Interviewer: The target is a DUF3077 domain-containing protein from Pseudomonas: MNHQTLSETVQATPDLDGNKDLFNQLMAKVSKRAGAQTIYCELVVVQMLFHFAREAYASGIPLSSLRTAVDEAAVDVEHARTMGGSV

The starting design is a 94-residue minibinder: MNEKKFIKVLDKFIDEFEELEKKNNKKFSKEEKEIFEKLINNMKEVKEFVKEKEKKGEEPTEKEIIEIIQLSFYLLASIMIIIVEVILDKEEKS

Computed backbone of the complex, before any changes:
């Protein structure tokens, strides 16, 4: 007998907040290094993300979904500004 | 979205990252290998989520698609940061 819990766990979206936190920790380490290495790392990451977006679109992900995913980053920044007053 | 094609996209990135780690294995610290493996496993979880939708004949919702994209952004960027740090920082000493 399959447990409902196992099926529900498999269908759950993976932990976005946890992976965001891990990325922020890694990026903080890179930012403490010399500027040339940081710039190179950022450029390589941007090019890889562009490649991923291109492949995702080709696989049938709607352009509107790709745009919304990026737009939510700006919303997140604006929300943080209203909550914390960080400017 | 074409779930089978998207799964192939994730597989291609996973395969390329695993090949890069394999070629540079001696340059990875124990901590870096553990983080790399965790991130690869997290990518495989995204893949399995899409696979389960495909098996059931279901499409991810718009919200799920957006979350998959954002997860992929964070995961790919995190893995690339580790790979670049390992390759560039440690090649300087070679």
């Amino acid at each position: 007998m399959n447990h409902q819990t196992l099926s529900e766990t498999v269908q759950a979206t993976p932990d976005l907040d946890g992976n965001k936190d891990l990325f922020n920790q890694l990026m903080a380490k890179v930012s403490k290094r010399a500027g040339a290495q940081t710039i190179y790392c950022e450029l390589v990451v941007v090019q890889m993300l562009f490649h991923f977006a291109r492949e995702a679109y080709a696989s049938g992900i709607p352009l509107s979904s790709l745009r919304t995913a990026v737009d939510e980053a700006a919303v997140d920044v604006e929300h943080a500004r209203t909550m914390g007053g960080s400017v | 979205m074409n779930e089978k094609k998207f799964i192939k996209v994730l597989d291609k990135f996973i395969d390329e990252f695993e090949e890069l780690e394999k070629k540079n294995n001696k340059k990875f610290s124990k901590e870096e290998k553990e983080i790399f493996e965790k991130l690869i496993n997290n990518m495989k979880e995204v893949k399995e989520f899409v696979k389960e939708k495909e098996k059931k004949g279901e499409e991810p919702t718009e919200k799920e698609i957006i979350e998959i994209i954002q997860l992929s952004f964070y995961l790919l960027a995190s893995i690339m940061i580790i790979i670049v740090e390992v390759i560039l920082d440690k090649e300087e000493k070679s």

How does it sit?

Designer: Binder helix 3 lies along a hydrophobic surface that includes target Phe23, Met48 and Phe52. Helix 1 flanks it near target Phe52 and Ile61, and helix 2 near target Pro14 and Leu22. All structures and binding effects here are computed predictions, not measurements. We compare each candidate with the baseline, the best design so far.

Interviewer: Binder Val9 in helix 1 touches target Phe52 and Glu55, and Tyr74 in helix 3 touches target Leu16, Asn19, Lys20 and Phe23. Does Val9Asn/Tyr74Trp make the binder stick better?

Designer: No, it makes predicted binding far worse, with no reliable placement. Asparagine may be too polar or tryptophan too bulky.

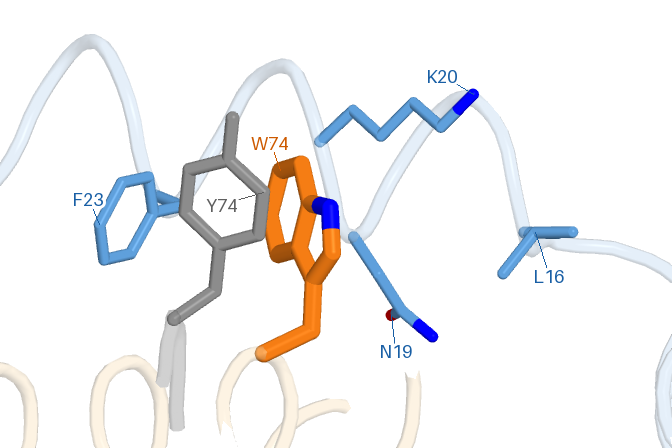
Tyr74Trp beside target Leu16, Asn19, Lys20 and Phe23, with the old side chain gray, the new orange and target residues blue. The close-ups each come from a single predicted structure, whose polar contacts are dashed; the description keeps to bonds found in a majority of the models.

Interviewer: Binder Phe49 in helix 2 covers target Gln11 through Thr13, and Ala77 in helix 3 meets target Phe23. Say we introduce Phe49Leu/Ala77Val: gain, loss or no real change?

Designer: A predicted loss. Valine adds target Val45 and Leu49, but leucine finds no lasting partner, and contact with target Cys41 disappears. Losing the ring may outweigh the added packing.

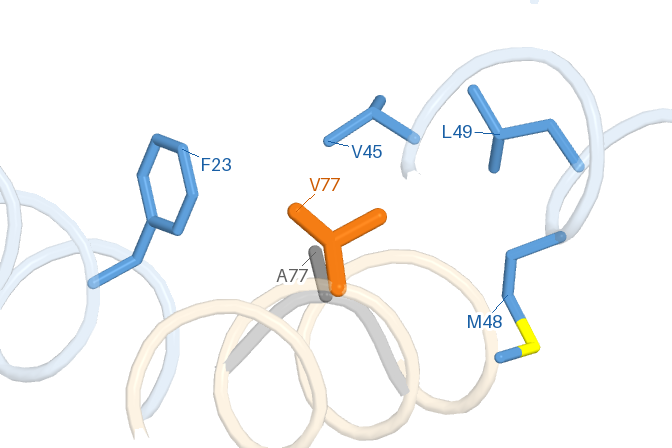
Ala77Val among target Phe23, Val45, Met48 and Leu49.

Interviewer: One turn beyond binder Val9, which meets target Phe52 and Glu55, Phe13 contacts target Met48, His51 and Phe52. Is binding preserved in Val9Ile/Phe13Ala?

Designer: No, it is predicted to fall sharply, and the pose is uncertain. Removing an aromatic ring probably leaves a cavity, though the isoleucine could contribute.

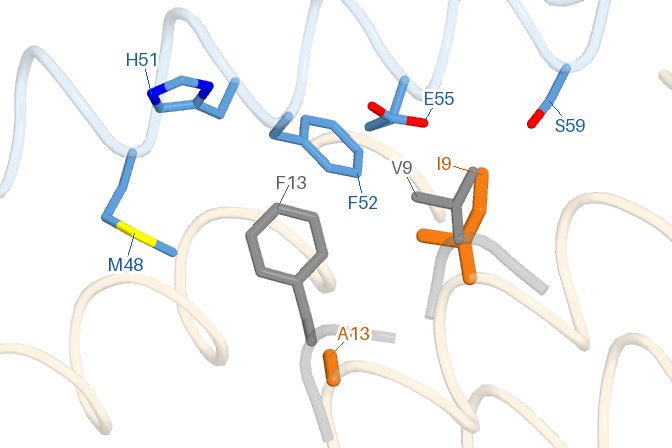
Val9Ile/Phe13Ala near target Met48, His51, Phe52 and Glu55.

Interviewer: Binder Phe6 in helix 1 touches target Phe52 and Ile61, and Met80 in helix 3 touches target Val44, Val45 and Met48. Is Phe6His/Met80Ile a downgrade?

Designer: Yes, a large predicted downgrade, without a dependable complex. Histidine may be too polar for its neighbors, or branched isoleucine less adaptable than methionine.

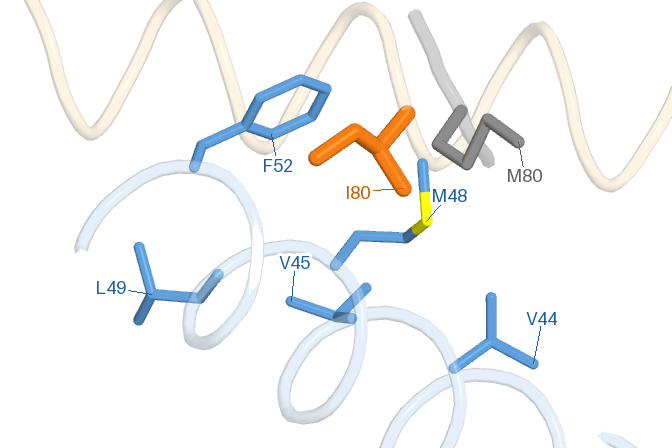
Met80Ile facing target Val44, Val45 and Met48.

Interviewer: In helix 3, Leu76 rests on target Met48 and Phe52, and Ile81 on target Phe23, Leu26, Met27 and Cys41. Does Leu76Arg/Ile81Glu make the binder stickier?

Designer: No, far less sticky in the prediction, with no convincing docked position. Burying charges among hydrophobic residues is the likely cost.

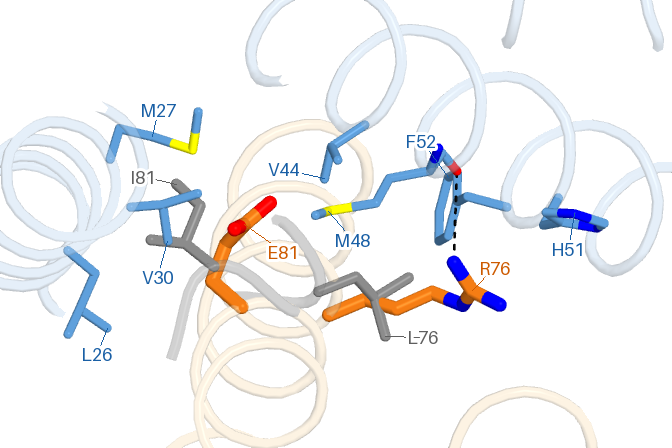
Leu76Arg/Ile81Glu with target Leu26, Met27, Met48 and Phe52.

Interviewer: Binder Leu39 in helix 2 meets target Leu22, while Met80 covers target Val44, Val45 and Met48. Is binding better with Leu39Val/Met80Asn?

Designer: No, it is predicted to be about the same, so the starting design stays. Valine only grazes target Leu22, asparagine keeps target Val44 and Met48, and binder Ala77 picks up target Val45, perhaps compensating.

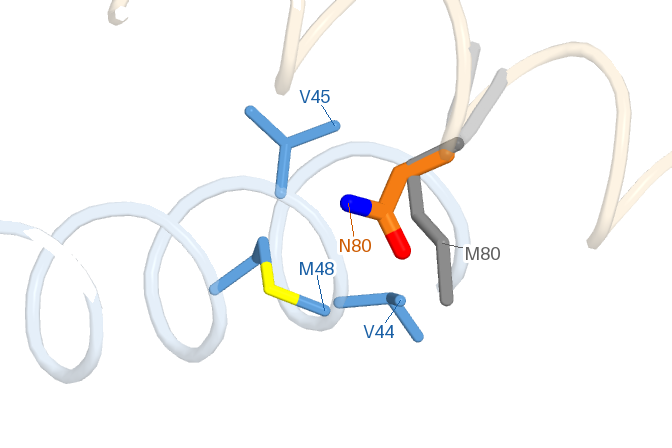
Met80Asn beside target Val44, Val45 and Met48.

Interviewer: Binder Leu10 in helix 1 brushes target Phe52, and Phe73 in helix 3 contacts target Leu49, Phe52 and Val70. Does Leu10His/Phe73Gln help it stick?

Designer: No, predicted binding is far worse, and the placement is unreliable. Glutamine may undo hydrophobic packing, while histidine could disturb the binder's own fold.

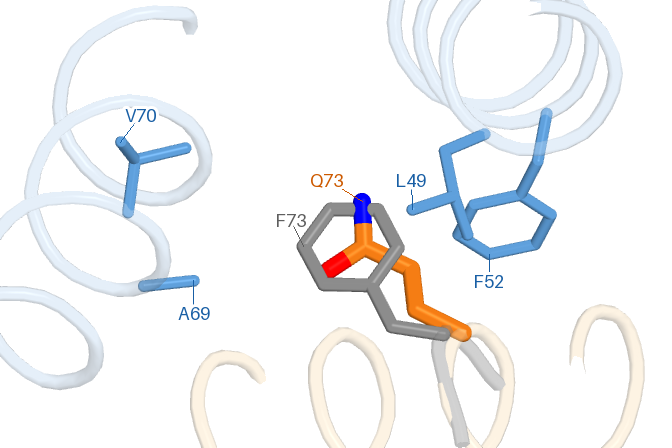
Phe73Gln among target Leu49, Phe52, Ala69 and Val70.

Interviewer: Return to binder Leu76, on target Met48 and Phe52, and Ile81, in the patch around target Phe23. With Leu76Ile/Ile81Leu, gain, loss or no real change?

Designer: A predicted gain, and this becomes the baseline. Binder Ile76 adds target Leu49, and Leu81 trades target Cys41 for Val30 and Val45. Binder Lys12 also gains a salt bridge to target Glu55, though contact with target Tyr40 goes. Different branching probably improves the fit while keeping size and hydrophobicity.

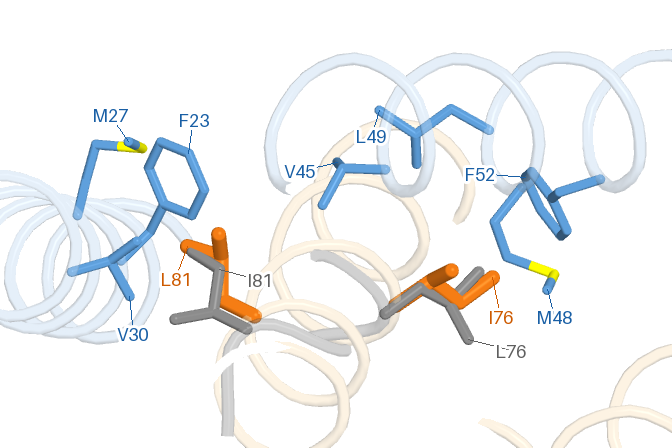
Leu76Ile/Ile81Leu with target Phe23, Val30, Val45, Leu49 and Phe52.

Interviewer: The binder's terminal Met1 touches target Ile61, and Met80 now rests on target Met48. Is binding preserved in Met1Ile/Met80Leu?

Designer: No, predicted binding is reduced. Isoleucine adds target Gly60 and leucine adds target Val44 and Val45, but binder Leu81 and Glu85 lose target Val30. Local gains may unsettle neighboring packing.

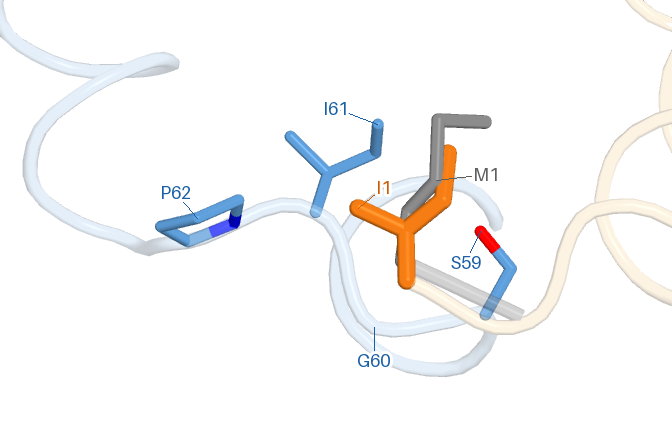
Met1Ile near target Ser59, Gly60, Ile61 and Pro62.

Interviewer: Binder Lys12 in helix 1 pairs with target Glu55, and Tyr74 lies against target Leu16, Asn19, Lys20 and Phe23. Is Lys12Arg/Tyr74Phe a downgrade?

Designer: Yes, a predicted downgrade. Both replacements keep their partners, and binder Leu71 loses target Asn19. The contacts offer little explanation.

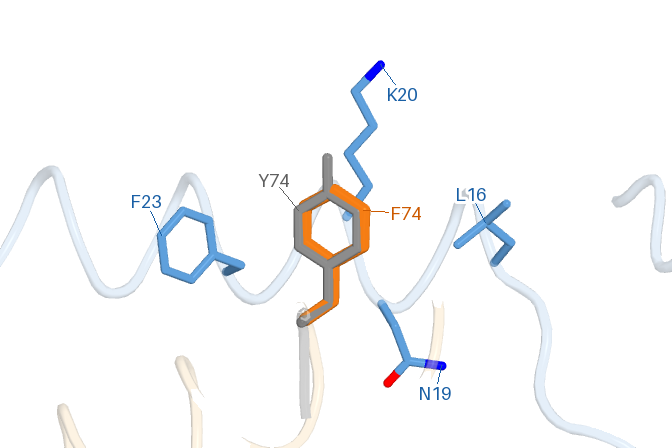
Tyr74Phe against target Leu16, Asn19, Lys20 and Phe23.

Interviewer: Binder Phe13 touches target Met48, His51 and Phe52, and Ile35 in helix 2 skims target Leu26. Is Phe13Tyr/Ile35Leu stickier?

Designer: No, less sticky as modelled. Tyrosine hydrogen-bonds to target Glu55 and the Phe52 backbone but loses His51, while leucine reaches target Leu22. The new bonds may not repay the cost of stripping water from the hydroxyl.

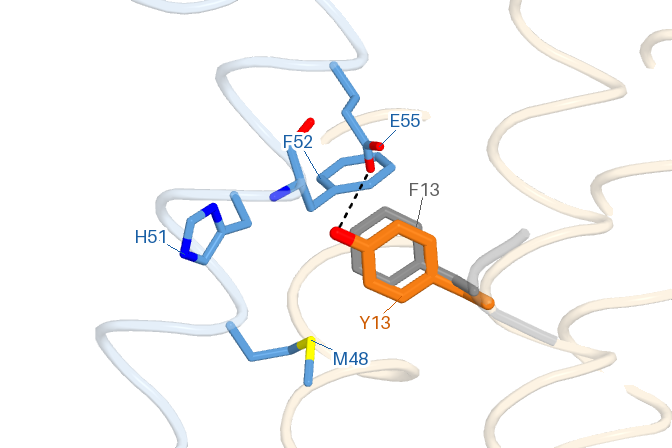
Phe13Tyr beside target Met48, His51, Phe52 and Glu55.

Interviewer: Binder Phe6 sits against target Phe52 and Ile61, and Leu39 against target Leu22. Does Phe6Met/Leu39Asp bind better?

Designer: No, far worse by prediction, with no trustworthy pose. Losing the ring or placing a charge beside a target leucine could each be responsible.

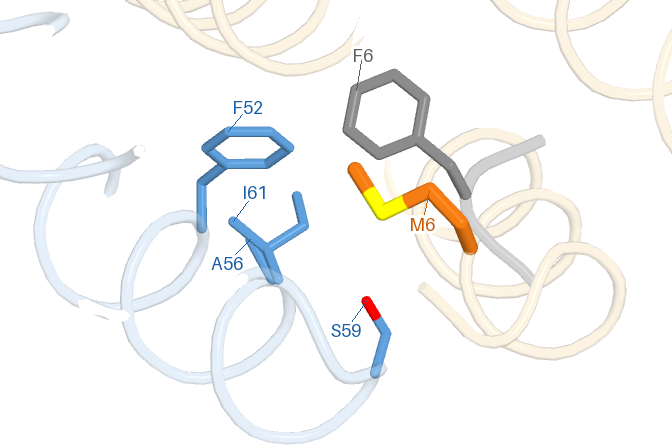
Phe6Met among target Phe52, Ala56, Ser59 and Ile61.

Interviewer: Binder Lys5 touches target Ser59, next to Phe6 on target Phe52 and Ile61. Does Lys5Tyr/Phe6Trp make it stick better?

Designer: No, it makes predicted binding far worse and leaves the new contacts uncertain. The larger rings may crowd this end of helix 1.

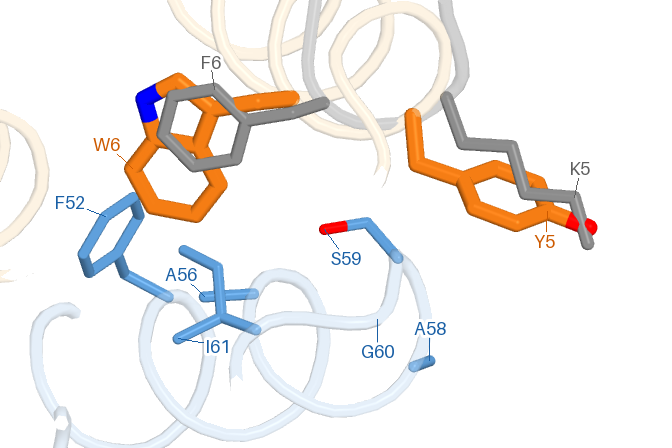
Lys5Tyr/Phe6Trp laid onto the baseline's pose, near target Phe52, Ser59 and Ile61.

Interviewer: Binder Tyr74 covers the patch around target Asn19, while Leu88, late in helix 3, grazes target Cys41. Say we introduce Tyr74Ala/Leu88Ile: gain, loss or no real change?

Designer: A predicted loss. Isoleucine reaches target Arg33, Gln37 and Tyr40, but alanine hardly meets target Asn19, which also loses binder Asn42, Leu71 and Leu75. The tyrosine probably supports that whole cluster.

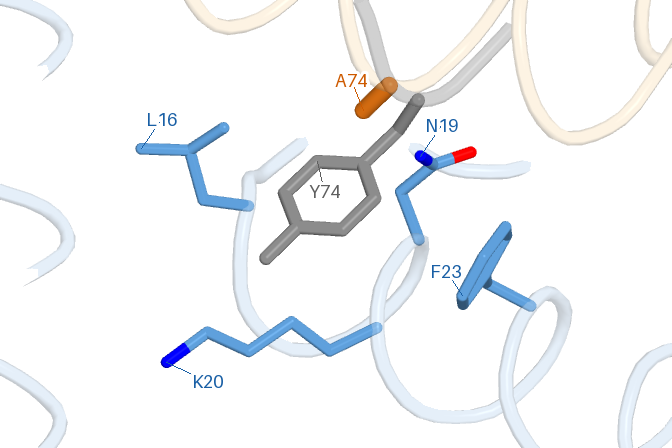
Tyr74Ala facing target Leu16, Asn19, Lys20 and Phe23.

Interviewer: Binder Asn2, in the opening loop, shares a backbone hydrogen bond with target Ser59, and Ile76 contacts target Met48, Leu49 and Phe52. Is binding preserved in Asn2Phe/Ile76Phe?

Designer: No, predicted binding is greatly reduced. The binder shifts, Phe2 meets target Ile61 without that bond, and Phe76 exchanges target Leu49 for His51. Extra bulk may push the helices out of place.

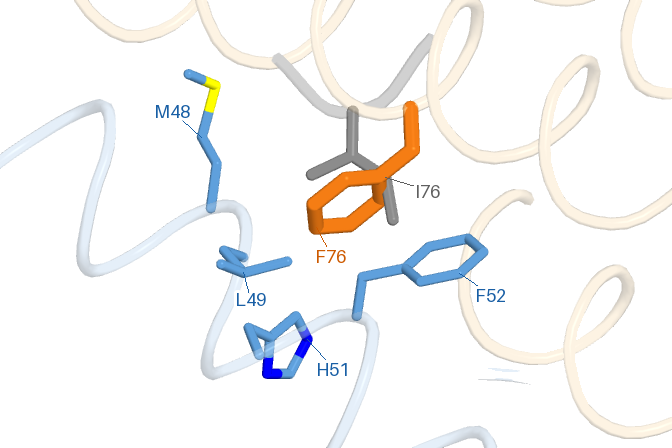
Ile76Phe with target Met48, Leu49, His51 and Phe52.

Interviewer: Binder Glu45 in helix 2 brushes target Pro14, and Ser72 in helix 3 touches target Phe52. Is Glu45Gln/Ser72Leu a downgrade?

Designer: No, a predicted upgrade, and the new baseline. Glutamine settles against target Pro14 and leucine against target Phe52, which binder Val9 releases. Removing a charge and replacing a hydroxyl both plausibly suit these nonpolar partners.

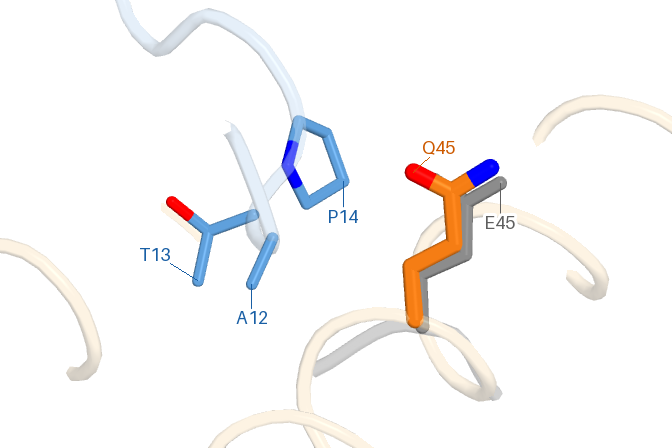
Glu45Gln near target Ala12, Thr13 and Pro14.

Interviewer: In helix 3, Gln70 touches target Leu16 and hydrogen-bonds to target Glu72 and the Ala69 backbone. Binder Glu85 meets target Val30 and forms a salt bridge with target Arg33. Is Gln70Lys/Glu85Leu stickier?

Designer: Yes, it is predicted to be stickier and becomes the baseline. Lysine forms a salt bridge with target Glu72, perhaps offsetting binder Glu67, now close to that same negative charge. Leucine gives up target Arg33 and lies against target Lys29 and Val30. Either mutation could drive the gain.

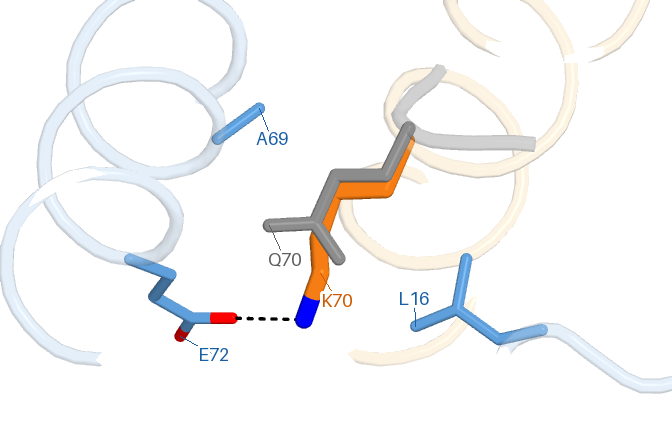
Gln70Lys beside target Leu16, Ala69 and Glu72.

Interviewer: Binder Ile69 in helix 3 touches target Leu66 and Ala69, and Leu85 touches target Lys29 and Val30. Is binding better with Ile69Phe/Leu85Glu?

Designer: No, it is predicted to be worse. The ring adds target Phe52, Ala53 and Ala56, and the bridge to target Arg33 returns, but binder Ile76 loses target Met48. Crowding or the lost leucine may outweigh those additions.

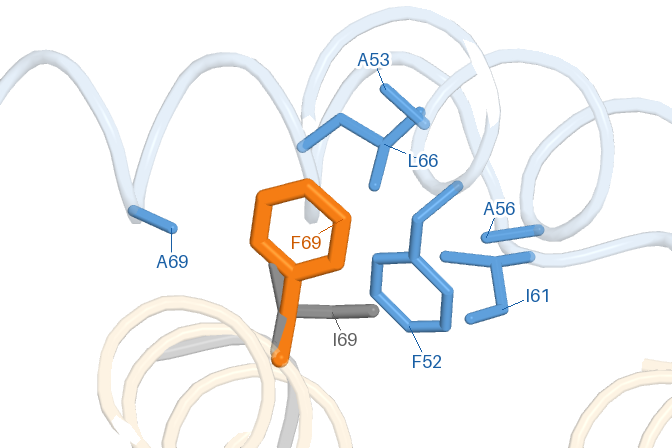
Ile69Phe among target Phe52, Ala53, Ala56, Leu66 and Ala69.

Interviewer: Binder Asn42 in helix 2 touches target Pro14 and hydrogen-bonds to target Asn19, while Glu92 in helix 3 has no regular partner. Does Asn42Gln/Glu92Leu help it stick?

Designer: No, predicted binding stays roughly where it is, and the baseline stands. Glutamine loses target Pro14 but keeps the hydrogen bond, which may be what matters, and leucine finds no partner.

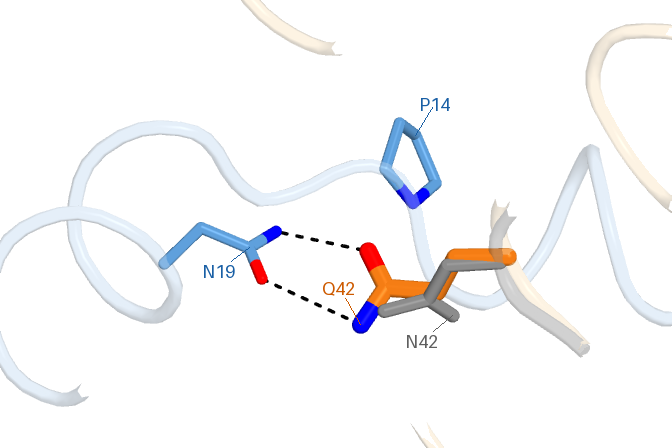
Asn42Gln near target Pro14 and Asn19.

Interviewer: Which design comes out best overall?

Designer: The one carrying Glu45Gln/Gln70Lys/Ser72Leu/Leu76Ile/Ile81Leu/Glu85Leu, predicted to bind far better than the start, with a confidently modelled interface: MNEKKFIKVLDKFIDEFEELEKKNNKKFSKEEKEIFEKLINNMKQVKEFVKEKEKKGEEPTEKEIIEIIKLLFYLIASIMLIIVLVILDKEEKS

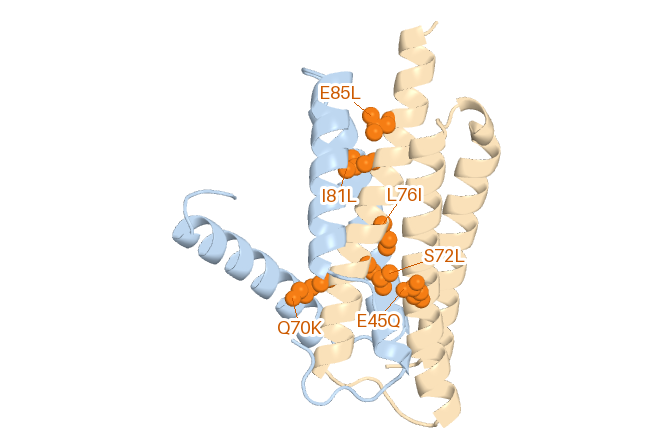
The final complex, with the target pale blue, the binder pale orange and side chains that differ from the start as orange spheres.

Interviewer: What does this target want from a binder?

Designer: The predictions favor a hydrophobic helix 3 of moderate bulk: Leu72 and Ile76 against target Phe52, and Leu81 and Leu85 around target Val30. They favor keeping binder Phe6, Phe13 and Phe73 around target Phe52, and Tyr74 against target Asn19 and Phe23. At the edges, they favor lysines at binder positions 12 and 70 opposite target glutamates, an amide at 42 for target Asn19, and neutral Gln45 beside target Pro14.

They disfavor charges in the hydrophobic patches, replacing those aromatic residues, and larger rings at binder positions 6, 69 and 76, even where contacts are added. Because the mutations come in pairs, each preference for a single position remains an inference.